Side-chain preferences of a nanobody against a Sphaerisporangium nuclear transport factor 2 family protein

The surface covered by the nanobody lay on a nuclear transport factor 2 family protein from Sphaerisporangium, possibly a single domain of it. It combined a strand offering backbone hydrogen bonds with an aromatic and aliphatic patch bordered by charged residues. All structures and binding effects described here were computed rather than measured, and may be mistaken.

Target sequence: MDVIERYFQVAQRQDHEGVAACFSEDGVVVDEGRAYRGRPEIQGWREATAGTWTYTVTVLDTEHLGGQEYKAHTLVRGDFPGGEVKLTFRFTLRDGLIARLHIGEQP

Starting nanobody: DVQLVESGGGLVQPGGSLRLSCAASGDVSSINVLGWYRQAPGKQRELVATISNSGGLNYADSVKGRFTISRDNAKNTVYLQMNSLRPEDTAVYYCNAMKFYLRGPPILYWGQGTLVTVSS

Numbering is sequential along each chain, not by an antibody scheme. Initially, the binder's CDR2 lay along target Glu84 to Lys86, and its CDR1 touched Gly82 and Val85. CDR3 reached the hydrophobic patch, which included target Trp45, Trp53, Tyr55, Phe80 and Leu87. Each mutant was made from, and compared with, the best design so far.

1. Gly56Arg was computed to be favorable. In CDR2, glycine had only grazed target Glu84, whereas arginine packed against it and formed a salt bridge. This fuller contact apparently outweighed the nearby positive charge of target Arg77. The change was carried forward.

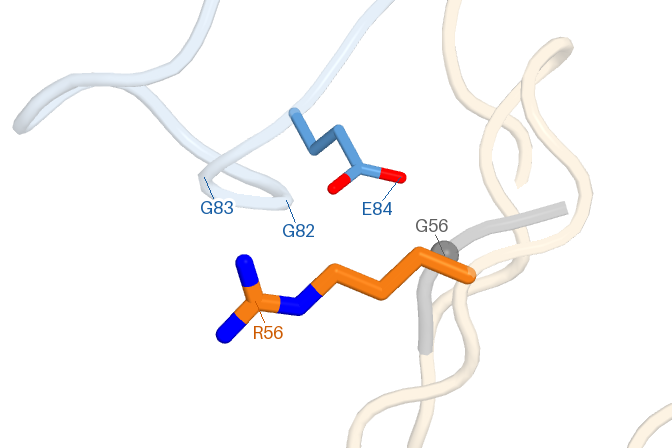
Gly56Arg beside target Gly82, Gly83 and Glu84, with the old side chain in gray, the new in orange and target residues in blue. Only one of the repeated predictions is pictured each time, with dashes for its possible hydrogen bonds; a bond that most other predictions lack is treated as absent in the text.

2. With Val33Glu+Ser54Asp, the modelled interface deteriorated sharply, and the mutant was discarded. No reliable pose was found. Val33 in CDR1 had sat lightly against target Glu84 and its neighbours, and Ser54 in CDR2 had hydrogen-bonded to that glutamate. Either new carboxylate could have been repelled by it.

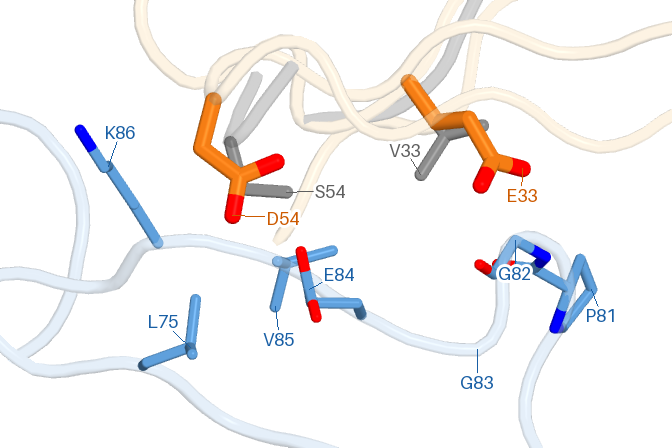
Val33Glu+Ser54Asp laid onto the earlier design's pose, near target Pro81 to Lys86.

3. Gly104Thr left predicted binding unchanged and was not kept. Both residues at this CDR3 position merely brushed target Trp53, so the added side chain found little to engage.

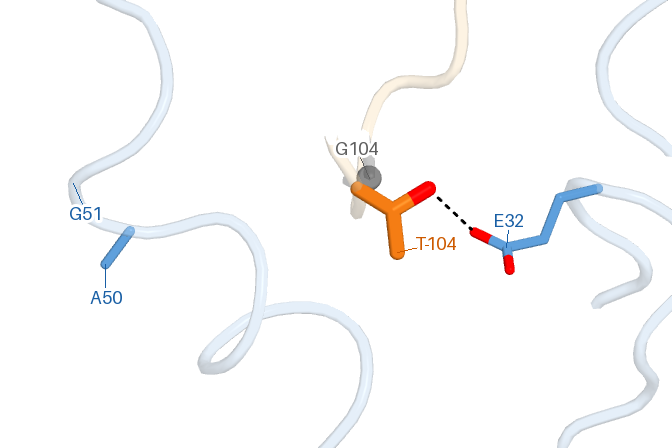
Gly104Thr with target Glu32, Ala50 and Gly51.

4. Ser54Leu was expected to hurt badly and was dropped. The complex could no longer be modelled with confidence. Serine had packed against target Glu84 and Lys86 while hydrogen-bonding to the former. Leucine has no hydroxyl and is bulkier, which suggested that this site needed a small hydrogen-bond donor.

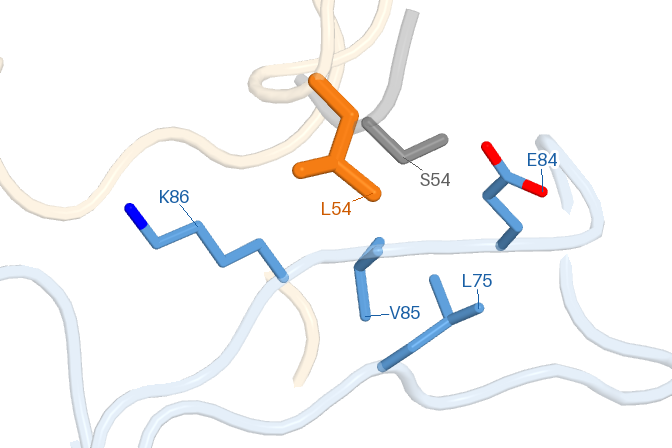
Ser54Leu with target Leu75, Glu84, Val85 and Lys86.

5. Arg56His was computed to be neutral, so arginine stayed. Histidine still packed on target Glu84 but gave up both the salt bridge and the like-charge approach to Arg77. Elsewhere, binder Arg103 gained a hydrogen bond to target Tyr36. Packing on Glu84, common to both residues, may have mattered more than charge.

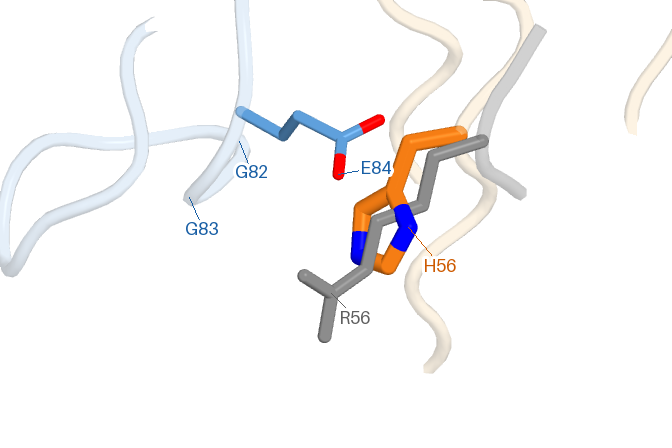
Arg56His with target Gly82, Gly83 and Glu84.

6. For Ser52Tyr+Arg103Tyr, predicted binding was greatly reduced, and neither change was retained. Ser52 in CDR2 had hydrogen-bonded to the backbone of target Glu84, while Arg103 in CDR3 had packed on Trp45 and bonded to the Arg46 backbone. A ring might have crowded either site, but without a credible pose the cause remained open.

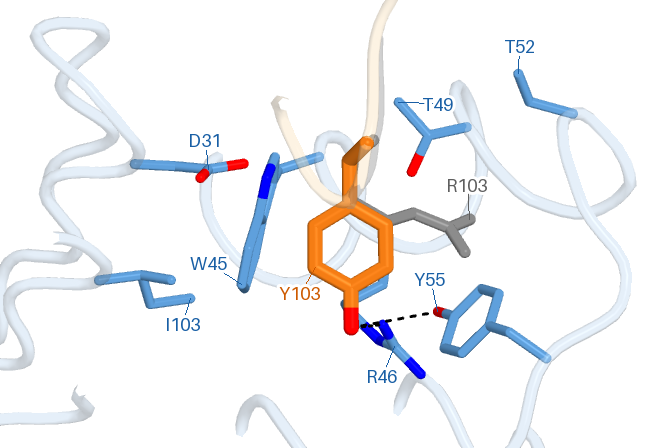
Arg103Tyr with target Asp31, Trp45, Arg46, Thr49 and Tyr55.

7. The modelled interface improved with Asn32Ala+Arg103Gly, and both changes were carried forward. In CDR1, alanine packed on target Val85 as asparagine had. Glycine gave up the arginine's contacts, including its like-charge approach to target Arg46, and hydrogen-bonded through its backbone to Asp31. Binder Leu102 also gained a backbone bond to Asp31 and packing on Trp45, although binder Phe100 left Trp53. CDR3 seemed to have settled differently, but this pair alone could not apportion the gain.

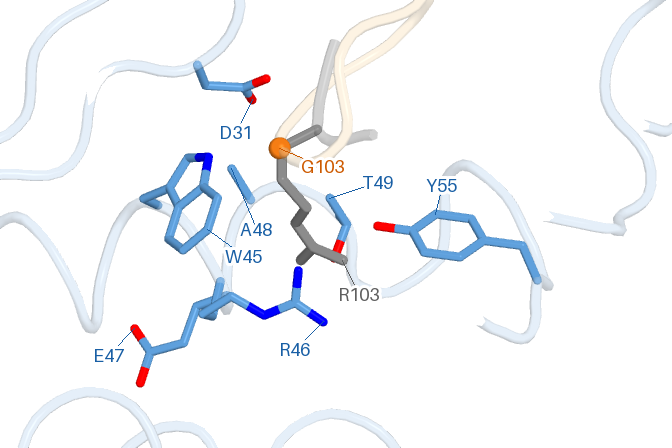
Arg103Gly with target Asp31, Trp45, Arg46, Thr49 and Tyr55.

8. Met98Val made no appreciable difference to predicted binding and was not adopted. Methionine in CDR3 had packed on target Pro81, which the shorter valine scarcely reached. That contact appeared dispensable.

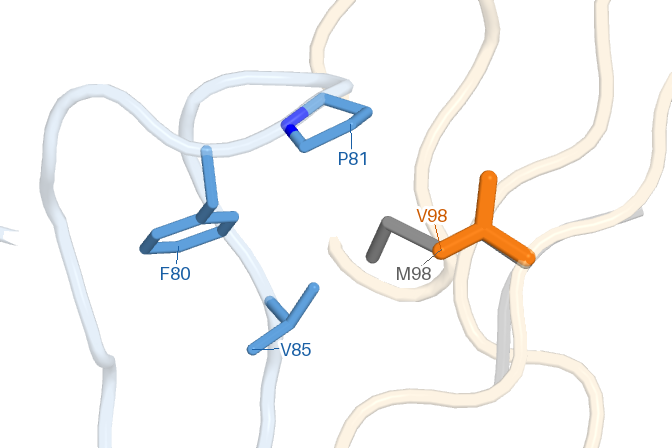
Met98Val with target Phe80, Pro81 and Val85.

9. Gly103His+Gly104Asn was computed to be unfavorable, and the glycines remained. Histidine packed on target Trp45 and Arg46 and hydrogen-bonded to Arg46 and Tyr55, while asparagine bonded to Arg34 and Tyr36. However, the backbone bond from position 103 to Asp31 disappeared, and binder Leu102 lost its packing on target Trp45 and Ile103. The new contacts may have come at the expense of the loop's fit.

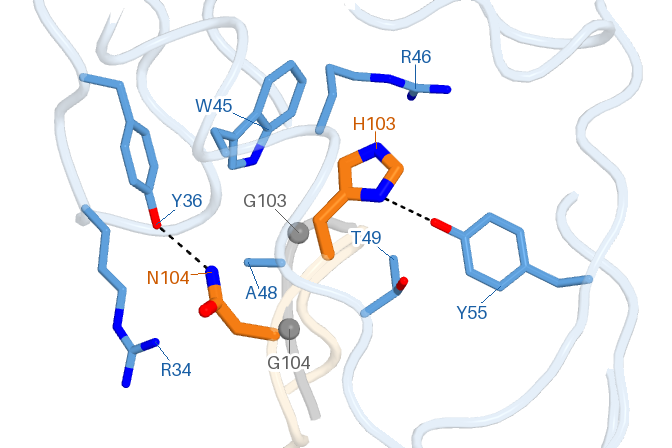
Gly103His+Gly104Asn with target Arg34, Tyr36, Trp45, Arg46 and Tyr55.

10. Predicted binding was reduced by Gly103Arg, which was set aside. Arginine kept the backbone bond to target Asp31, hydrogen-bonded to Tyr36 and packed on Tyr36, Trp45 and Ala48, but brought its charge near Arg34. Repulsion or lost backbone freedom could explain the cost. This reversal isolated position 103, showing that the model preferred glycine to arginine when Ala32 was held fixed.

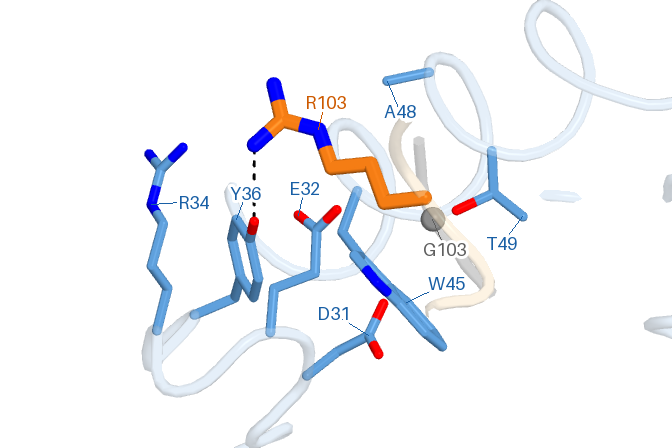
Gly103Arg with target Asp31, Arg34, Tyr36, Trp45 and Ala48.

11. Ser52Arg was computed to be strongly unfavorable and was rejected. No trustworthy pose remained. Although arginine might seem to complement target Glu84, serine had bonded to that residue's backbone, where a long side chain probably lacked room. Crowding would also fit the earlier mutant containing Tyr52.

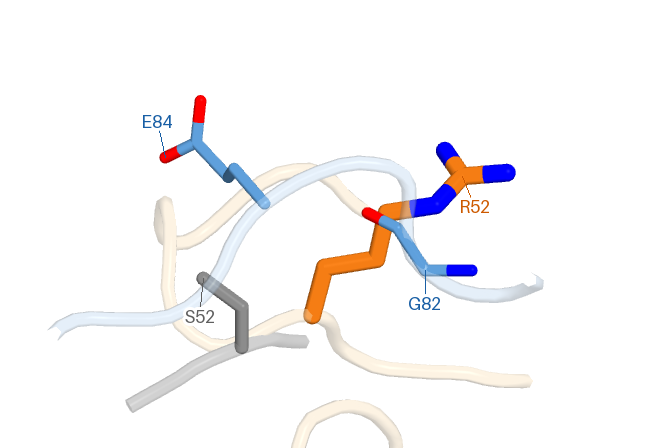
Ser52Arg with target Gly82 and Glu84.

12. Under Asn53Tyr+Tyr101Trp, the modelled interface deteriorated severely, so both changes were abandoned. Tryptophan in CDR3 preserved the packing on target Asp31, Glu32 and Arg34. Tyrosine in CDR2 still packed on Lys86 but lacked the asparagine's bond to its backbone. The pose shifted, and binder Ser52 and Ser54 lost their bonds to Glu84. Binder Ser29 now bonded to the target Glu105 backbone, and binder Lys99 paired with target Glu32, which binder Asp27 also approached. These contacts apparently could not replace the CDR2 network, whichever change had displaced it.

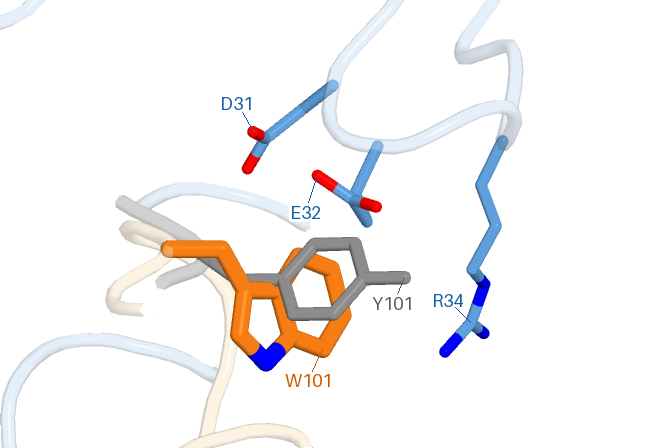
Tyr101Trp with target Asp31, Glu32 and Arg34.

13. Ile107Glu was expected to help and joined the best design so far. Isoleucine in CDR3 had hardly reached target Arg34, whereas glutamate formed a salt bridge with it. Binder Phe100 also gained packing on Tyr55. Charge complementarity beside the hydrophobic patch was the likeliest explanation.

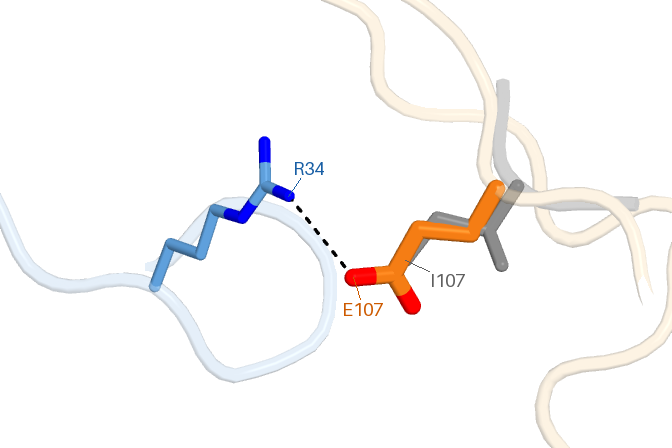
Ile107Glu with target Arg34.

14. Val33Phe+Phe100Trp reduced predicted binding drastically and was not pursued. The mutant could not be placed reliably. Phe100 had nestled among target Tyr55, Val76, Phe80, Val85 and Leu87, while Val33 had skirted Pro81, Gly82, Glu84 and Val85. Either enlargement may have exceeded the available space.

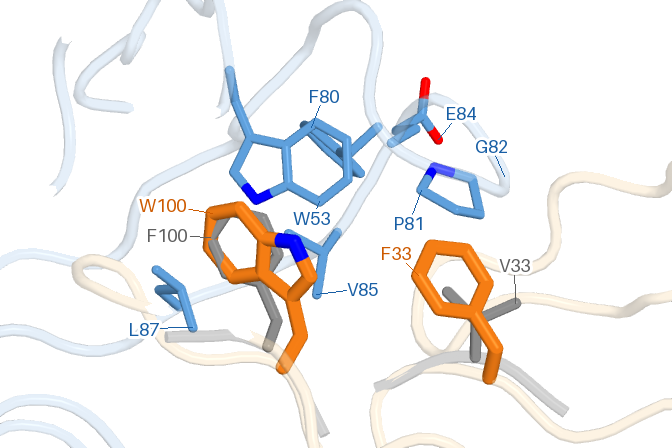
Val33Phe+Phe100Trp with target Trp53, Phe80, Pro81, Val85 and Leu87.

15. With Pro105Gln, the modelled interface was no better and no worse, and proline was retained. It had made only glancing contact with target Arg34, Thr52 and Trp53. Glutamine hydrogen-bonded to Thr52, but such a bond may offer little over bonding to water.

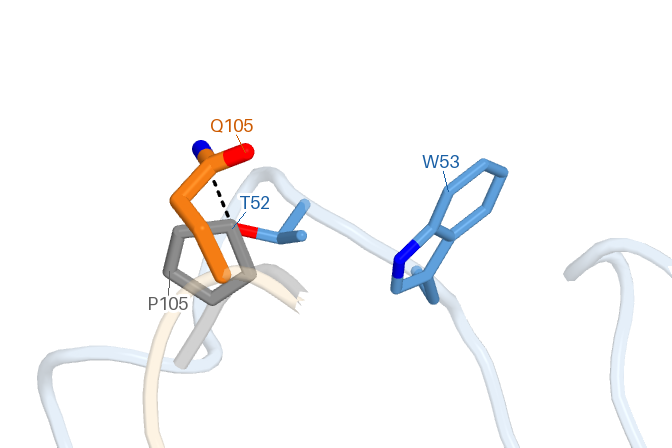
Pro105Gln with target Thr52 and Trp53.

16. Predicted binding was unchanged by Leu102Ser, and leucine stayed. Serine lost the packing on target Trp45, Tyr55, Phe89 and Ile103. Its backbone still bonded to Asp31 and Tyr55, with Arg46 replacing Thr49 as a partner. The contacts did not fully explain this tolerance, though the backbone may have mattered more than the side chain.

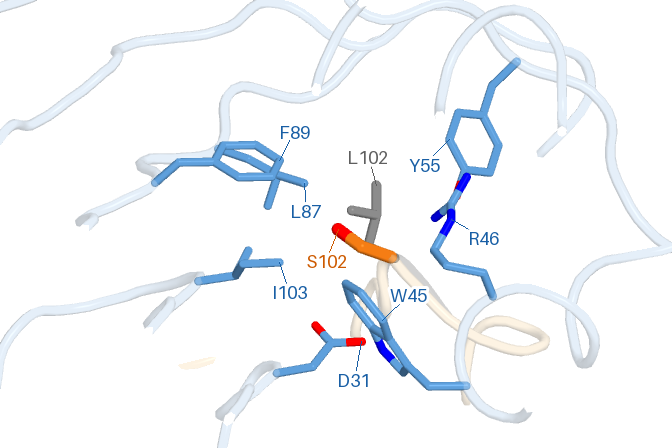
Leu102Ser with target Asp31, Trp45, Tyr55, Phe89 and Ile103.

The best design overall was mutant 13, carrying Asn32Ala+Gly56Arg+Arg103Gly+Ile107Glu. Its predicted binding was much improved over the start, and its interface was modelled with confidence. In that model, binder Arg56 packed on target Glu84 without the earlier salt bridge, and binder Asn58 bonded to the Gly82 backbone.

Final nanobody: DVQLVESGGGLVQPGGSLRLSCAASGDVSSIAVLGWYRQAPGKQRELVATISNSGRLNYADSVKGRFTISRDNAKNTVYLQMNSLRPEDTAVYYCNAMKFYLGGPPELYWGQGTLVTVSS

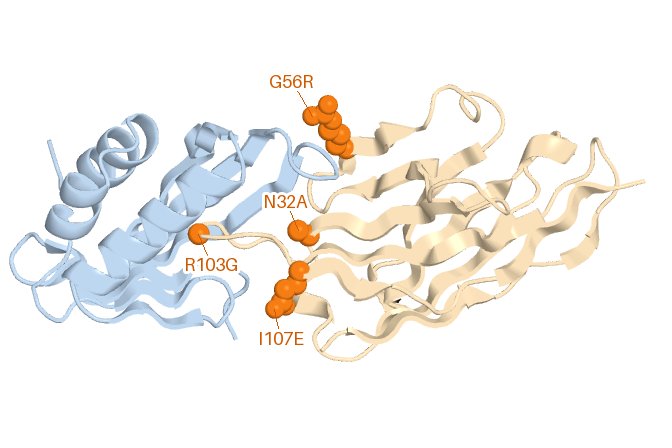
The final complex, with the target in pale blue, the binder in pale orange and side chains that differ from the start as orange spheres.

Against this target, the predictions favored small polar CDR2 residues along the Glu84 to Lys86 strand: serine at binder positions 52 and 54 and, less certainly, asparagine at 53. Position 56 suited a side chain able to pack on Glu84, either arginine or histidine. In CDR3, they favored glycine at 103, with backbone bonds from 102 and 103 to target Asp31, and an acidic residue at 107 facing Arg34. Binder Phe100 filled the hydrophobic patch and Tyr101 covered its charged border, though neither was changed alone. Positions 98, 102, 104 and 105 each tolerated the single change tried. The predictions argued against bulk at 52 or 54, arginine at 103, and new contacts gained at the cost of the CDR2 hydrogen bonds. Larger or acidic residues at 33 and tryptophan at 100 were also suspect, but only on the evidence of paired changes.